Q: The target is an ASCH domain-containing protein from Rhodobacterales.

Target sequence: MTRIPHHIQLELFEDRPSMRWRDEEPPERGLMIRDPYVTDILLGKKTWELRGAATKIRGRIGLIKSKSGHVFGEAEIIDVLGPLSLRDLLMSWQIGPHDREELKLAERVPYLDKNGSSRTFAWILGSVVTYQPPVPYRHPSGAITFVDLRNALEI

Starting binder: QRELTEEQRRQRIEMYEFVRELIKDAERENDGDEASEAYLKELREIEEEMARQFPEELADVLAEQ

The two are predicted to dock like this:
């Protein structure tokens, strides 16, 4: 009759979204991303976060839905590609469904300027975890792209 | 997970059809200048690449041609 406790066994077999950080510690910084793009990332429909500049930041980041006051999950910034070519934009599923709709509406902006007036970089994200429920944080005044989460999570 | 794979397939079809529309527009707007010719050439190369890379996903669309 000696087996793994049944409540642990049930948790191991439940196919439910993750609820907390991947590791023992929360991520130290969060990346602000607007809906619907952050939701595309959380659902695995988008792995390239498109930005107008490269970043040297790598590793774990929280995924903050802009203007929500909450961290909705985490990912890892693995690499940065860019500037993206016309071929990259048109052929890469990784940009996500809402970014594709924006591309179709933009007509020719990314393709017209071979001398670089439109600059699009892909921040490549992996290891996505969705938090359930989302985790509240104090938003610092003046944060634009990244939020320092080390003293901002209120759990 | 299976829905994410089907989503990727549908996205490839949608983007192929979008590239075909871009080619049609570029052919209509092409005045023969160097930039317009280069753009059209690049789009046609992208269309050919899509057809080579995604033959199974595009089978129905390619058969209509």
């Amino acid at each position: 009759m000696t087996r793994i406790p049944h409540h642990i066994q049930l948790e191991l077999f439940e196919d439910r979204p993750s609820m907390r950080w991947r590791d023992e510690e929360p991520p130290e910084r969060g990346l602000m991303i607007r809906d619907p793009y952050v939701t595309d990332i959380l659902l695995g429909k988008k792995t390239w976060e498109l930005r107008g500049a490269a970043t040297k930041i790598r590793g774990r980041i929280g995924l903050i839905k802009s203007k929500s006051g909450h961290v909705f999950g985490e990912a890892e910034i693995i690499d940065v590609l860019g500037p993206l070519s016309l071929r990259d934009l048109l052929m890469s599923w990784q940009i996500g469904p809402h970014d594709r709709e924006e591309l179709k509406l933009a007509e020719r902006v990314p393709y017209l300027d071979k001398n670089g007036s439109s600059r699009t970089f892909a921040w490549i994200l992996g290891s996505v975890v969705t938090y359930q429920p989302p985790v509240p944080y104090r938003h610092p005044s003046g944060a634009i792209t990244f939020v320092d989460l080390r003293n901002a999570l209120e759990i | 997970q299976r829905e994410l794979t089907e989503e990727q397939r549908r996205q490839r079809i949608e983007m192929y059809e979008f590239v075909r529309e871009l080619i049609k527009d570029a052919e209509r707007e092409n005045d023969g200048d160097e930039a317009s010719e280069a753009y059209l050439k690049e789009l046609r190369e992208i269309e050919e690449e899509m057809a080579r890379q995604f033959p199974e996903e595009l089978a129905d669309v390619l058969a209509e041609q």

A: All structures and binding effects here come from computed models of the complex, not from measurements.

Q: The first trial is F18A/V19Q, in the binder's first helix. Phe18 rests against the target's Leu90 and Lys104, and Val19 against Leu90. What happens?

A: Predicted binding is far weaker, and no reliable pose emerges. Both swaps remove hydrophobic surface beside Leu90, but either could be responsible.

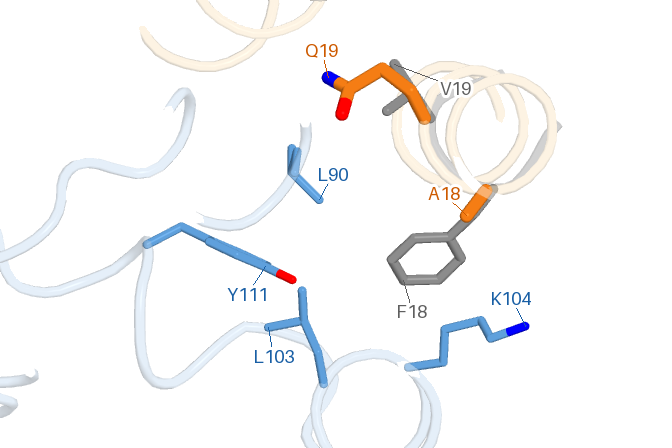
F18A/V19Q is shown near Leu90 and Lys104, with old side chains gray, new ones orange and target residues blue. Each close-up shows one of several predicted models, with close polar atoms joined by dashes; some don't hold up in repeat predictions, and the text doesn't count them.

Q: What about L4F? The binder's Leu4 sits in a loop, with no lasting target contact.

A: The modelled interface is about as good as before. Phe4 only grazes the target's Gly44 and Trp93, probably too lightly to matter.

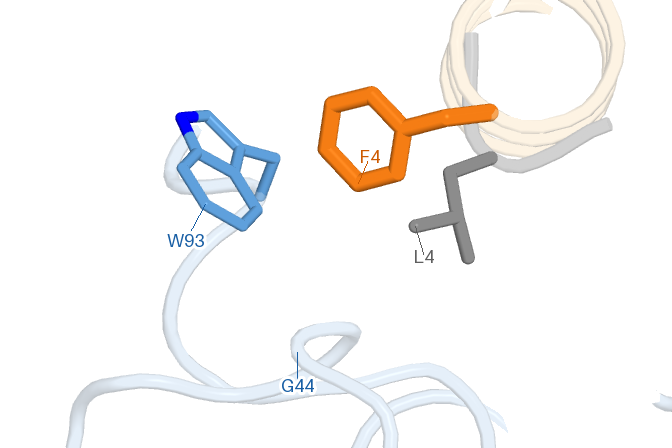
L4F is shown with the target's Gly44 and Trp93.

Q: And Q8E/V19Q? In the first helix, Gln8 leans on the target's Trp93 and Val19 on its Leu90.

A: The pair badly underperforms in silico, with no dependable placement. Suspicion falls on V19Q, common to both paired trials, though it has not been isolated.

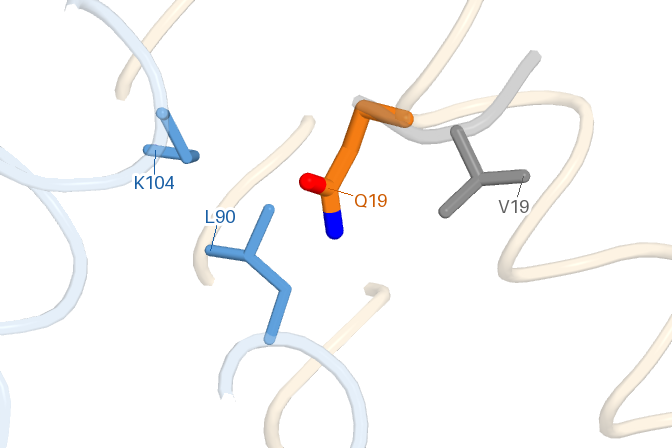
V19Q is shown with the target's Leu90 and Lys104.

Q: Suppose F18A comes alone, removing the ring that meets the target's Leu90 and Lys104?

A: The modelled interface improves greatly, and this becomes the parent sequence. The binder shifts, bringing Ala18 against the target's Arg100. Binder Gln11 gains a hydrogen bond to the Lys45 backbone and packing on Trp93, while binder Met15 moves from Leu90 to Met91. Some contacts go, including binder Tyr39's with Leu86. The bulky ring may have kept the helix from a better fit.

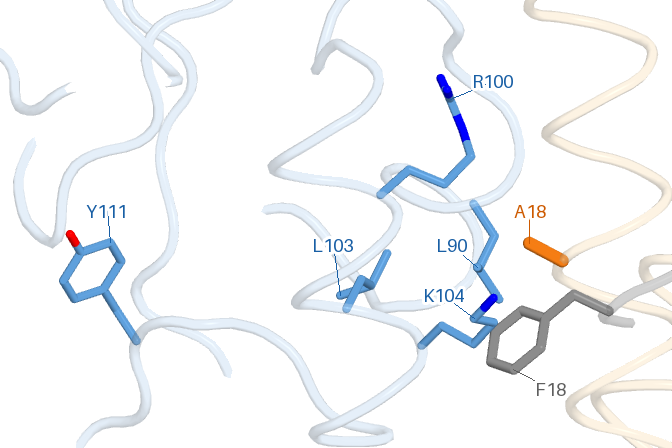
F18A is shown with the target's Leu90, Arg100 and Lys104.

Q: Next is R12I/M50S. Arg12, in the first helix, has no steady partner; Met50, in the second, lies against the target's Met91.

A: This outperforms the parent sequence in silico, and both swaps are kept. Ile12 packs against the target's Trp93, while Ser50 hardly reaches Met91. Binder Tyr39 gains a hydrogen bond to Glu107 and Ala18 meets Lys104, although Gln11 loses its backbone hydrogen bond and Val19 eases off Leu90. Covering tryptophan with a hydrophobic side chain is a plausible benefit, but neither swap can be credited separately.

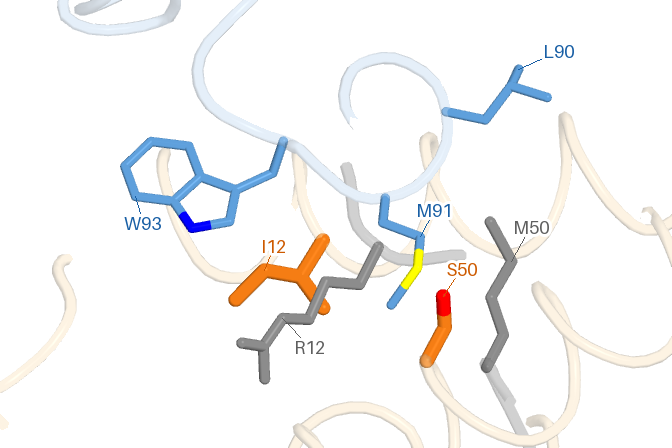
R12I/M50S is shown with the target's Leu90, Met91 and Trp93.

Q: How does V19Q fare alone, now that the binder's Val19 only brushes the target's Leu90?

A: It is predicted to destabilize the complex severely, leaving no trustworthy pose. The swap alone is thus damaging here, and may explain both earlier setbacks. Perhaps a longer, polar side chain suits neither this hydrophobic spot nor the binder's own packing.

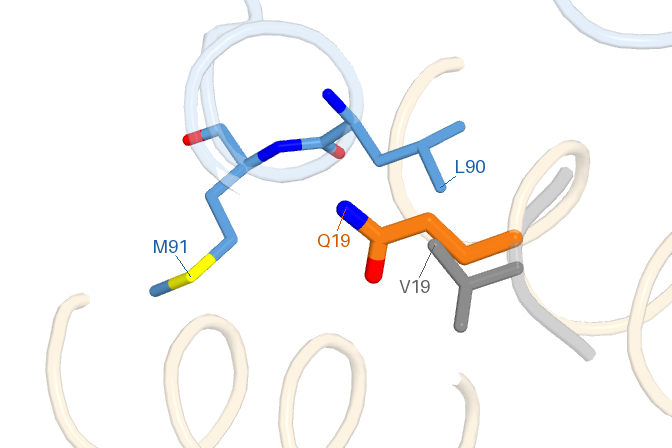
V19Q is shown with the target's Leu90 and Met91.

Q: What does D60G do? Asp60, in the binder's third helix, makes no regular target contact.

A: Predicted binding is essentially unchanged. Glycine can loosen a helix, but this position stays away from the interface.

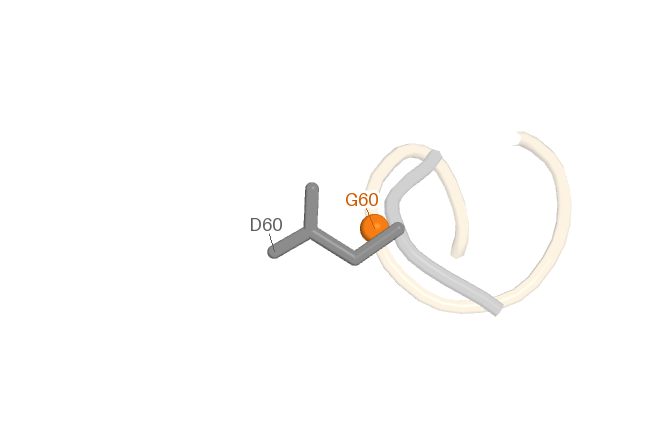
D60G is shown, with no target residue close enough to draw.

Q: And I13V, at a first-helix position that also lacks a steady partner on the target?

A: It makes little difference in silico. Val13 finds no partner either, so the missing carbon presumably costs nothing at the interface.

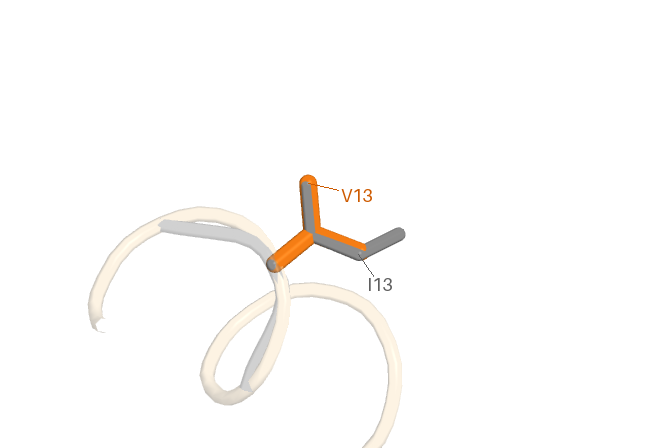
I13V is shown, with no target residue nearby.

Q: Q8R puts a positive charge where the binder's Gln8 meets the target's Trp93. What follows?

A: The modelled interface holds about level. Arg8 still lies against Trp93, though binder Ala18 loses touch with Lys104. Either long side chain can apparently cover the ring.

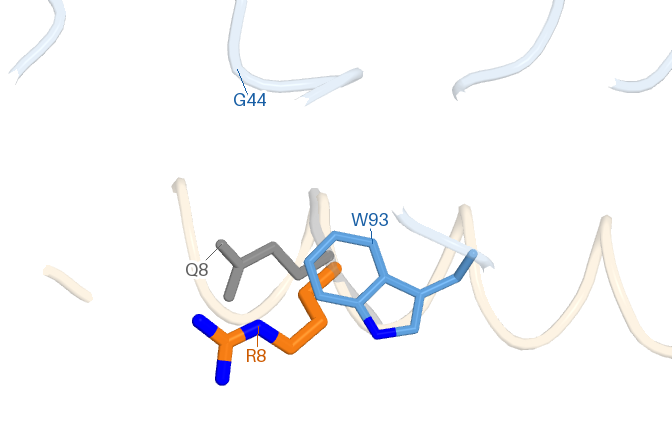
Q8R is shown with the target's Gly44 and Trp93.

Q: Consider E21K/L43V. Glu21, in the first helix, forms a salt bridge with the target's Lys104; Leu43, in the second, skims its Leu90.

A: Together they are expected to hurt. Lys21 scarcely meets Lys104, and Val43 has no steady contact. The binder also loses Glu14's salt bridge to Arg100 and the contacts of Leu22 and Tyr39 with Glu107. Repulsion between lysines is plausible, but the smaller valine could contribute too.

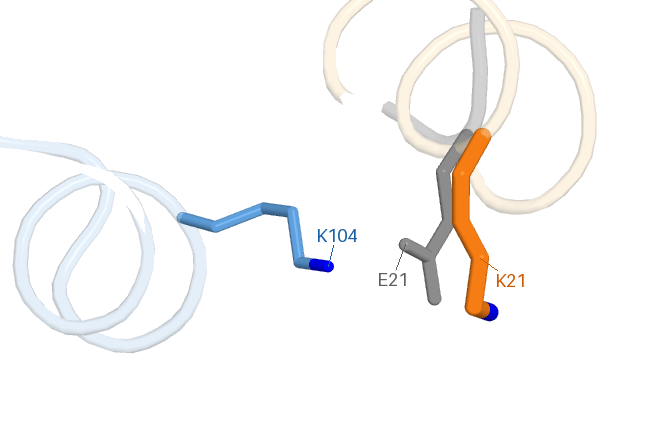
E21K is shown with the target's Lys104.

Q: What of E14Q? Glu14, in the binder's first helix, makes that salt bridge with the target's Arg100.

A: Predicted binding stays much the same. Gln14 only grazes the target's Pro97 and Arg100, and binder Ala18 slips off Lys104. The bridge seems dispensable, perhaps because water competes for both charges.

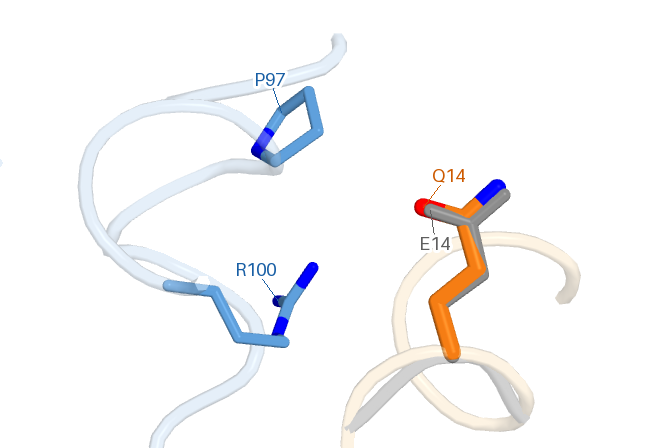
E14Q is shown with the target's Pro97 and Arg100.

Q: Now L22T. The binder's Leu22, in the first helix, nestles among the target's Leu90, Lys104 and Glu107.

A: The modelled interface deteriorates. Thr22 keeps just a faint contact with Lys104, while binder Ala18 loses Lys104 and Tyr39 loses its hydrogen bond to Glu107. Threonine is probably too short and polar to fill the space.

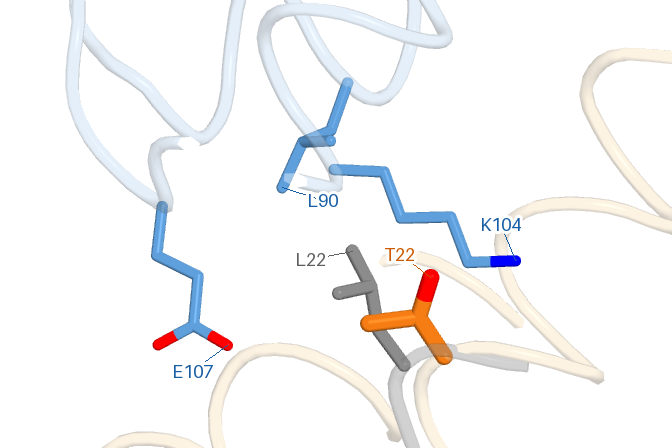
L22T is shown with the target's Leu90, Lys104 and Glu107.

Q: How about E45R, in the second helix, where Glu45 forms a salt bridge with the target's Arg87?

A: Far weaker binding is predicted, and the binder's placement becomes uncertain. Setting arginine opposite arginine likely turns attraction into repulsion.

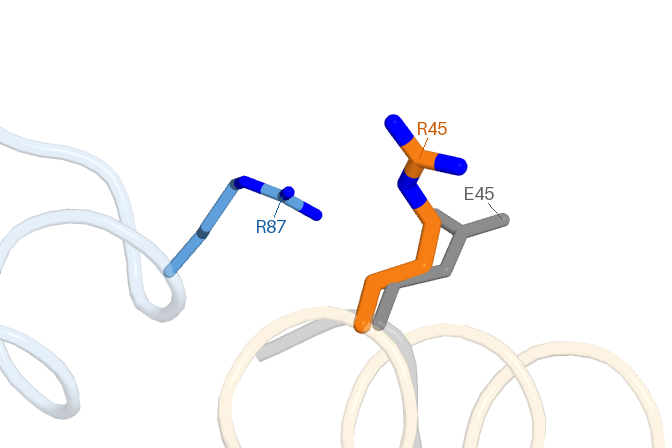
E45R is shown with the target's Arg87.

Q: I12L exchanges isomers where the binder's Ile12 sits against the target's Trp93. Does that matter?

A: It is expected to hurt greatly, and no convincing pose remains. Leucine branches farther from the backbone and may fit poorly, but the contacts do not explain so large an effect, especially as arginine was accommodated earlier.

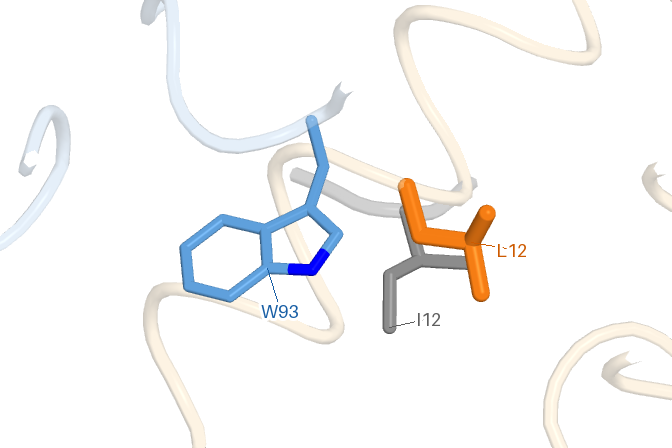
I12L is shown with the target's Trp93.

Q: What comes of E49F? Glu49, in the binder's second helix, rests on the target's Met91.

A: This variant heavily underperforms in silico, without a well-defined pose. Methionine often pairs well with aromatic rings, but this spot may lack room, and nearby Arg87 on the target may prefer an acidic neighbor.

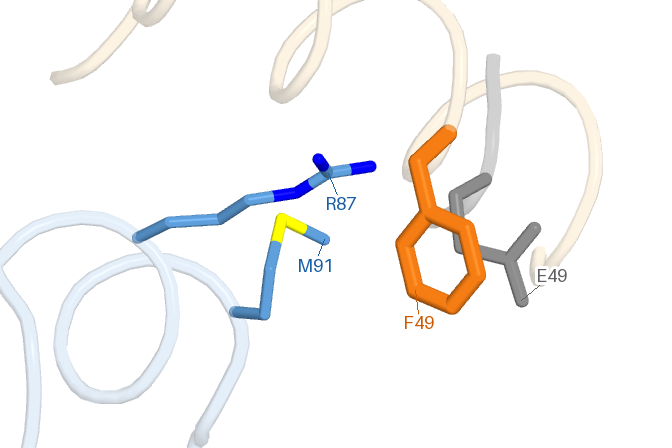
E49F is shown with the target's Arg87 and Met91.

Q: And L22F, replacing the binder leucine that touches the target's Leu90, Lys104 and Glu107?

A: The modelled interface deteriorates sharply, and the binder has no reliable position. Taken with threonine's result, this suggests a snug site that leucine fills and a rigid ring crowds.

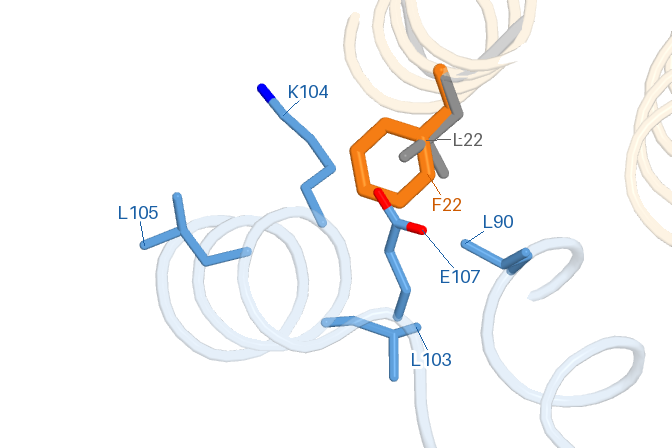
L22F is shown with the target's Leu90, Lys104 and Glu107.

Q: Y39F removes a hydroxyl in the second helix, where Tyr39 packs against and hydrogen-bonds to the target's Glu107. What is the effect?

A: It performs much like the parent sequence in silico, and is not adopted. Phe39 keeps the packing, so the hydrogen bond seems to add little.

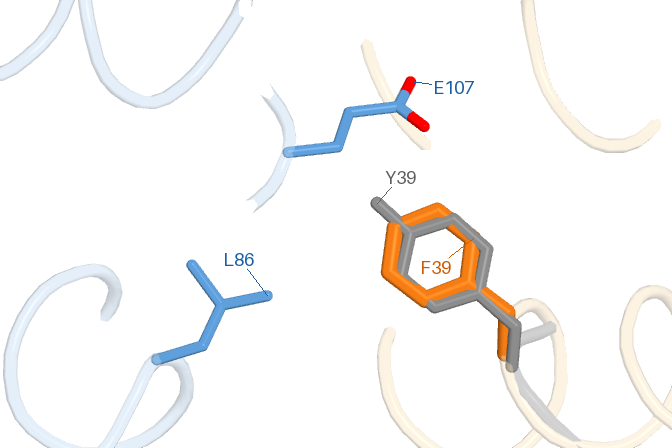
Y39F is shown with the target's Leu86 and Glu107.

Q: Which design comes out best overall?

A: The one carrying R12I/F18A/M50S, whose predicted binding is far stronger than the starting binder's and whose interface is modelled with confidence.

Final sequence: QRELTEEQRRQIIEMYEAVRELIKDAERENDGDEASEAYLKELREIEEESARQFPEELADVLAEQ

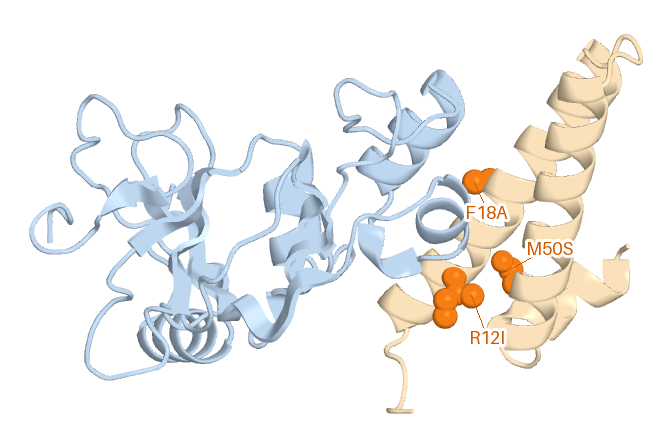
The final complex is shown with the target pale blue, the binder pale orange and changed side chains as orange spheres.

Q: What does this target want from a binder?

A: The predictions favor closely fitted hydrophobic contact over the target's Leu90, Met91 and Trp93, flanked by acidic residues facing its positive charges.

On the binder's first helix, they favor small alanine at 18, valine at 19, leucine at 22 and isoleucine at 12, the last introduced together with Ser50. Binder Gln8, Gln11, Met15 and Phe54 also cover Trp93, while Ile46 spans Arg87, Leu90 and Met91, though of these only position 8 was varied.

Among the binder's glutamates, the models support keeping Glu45 opposite Arg87, Glu49 beside Met91 and, less certainly, Glu21 opposite Lys104. Glu14's charge and Tyr39's hydroxyl look optional, and binder positions 4, 8, 13 and 60 each tolerate a swap alone.

The predictions argue against phenylalanine at binder positions 18, 22 and 49, glutamine at 19, threonine at 22, leucine at 12, and arginine facing the target's Arg87.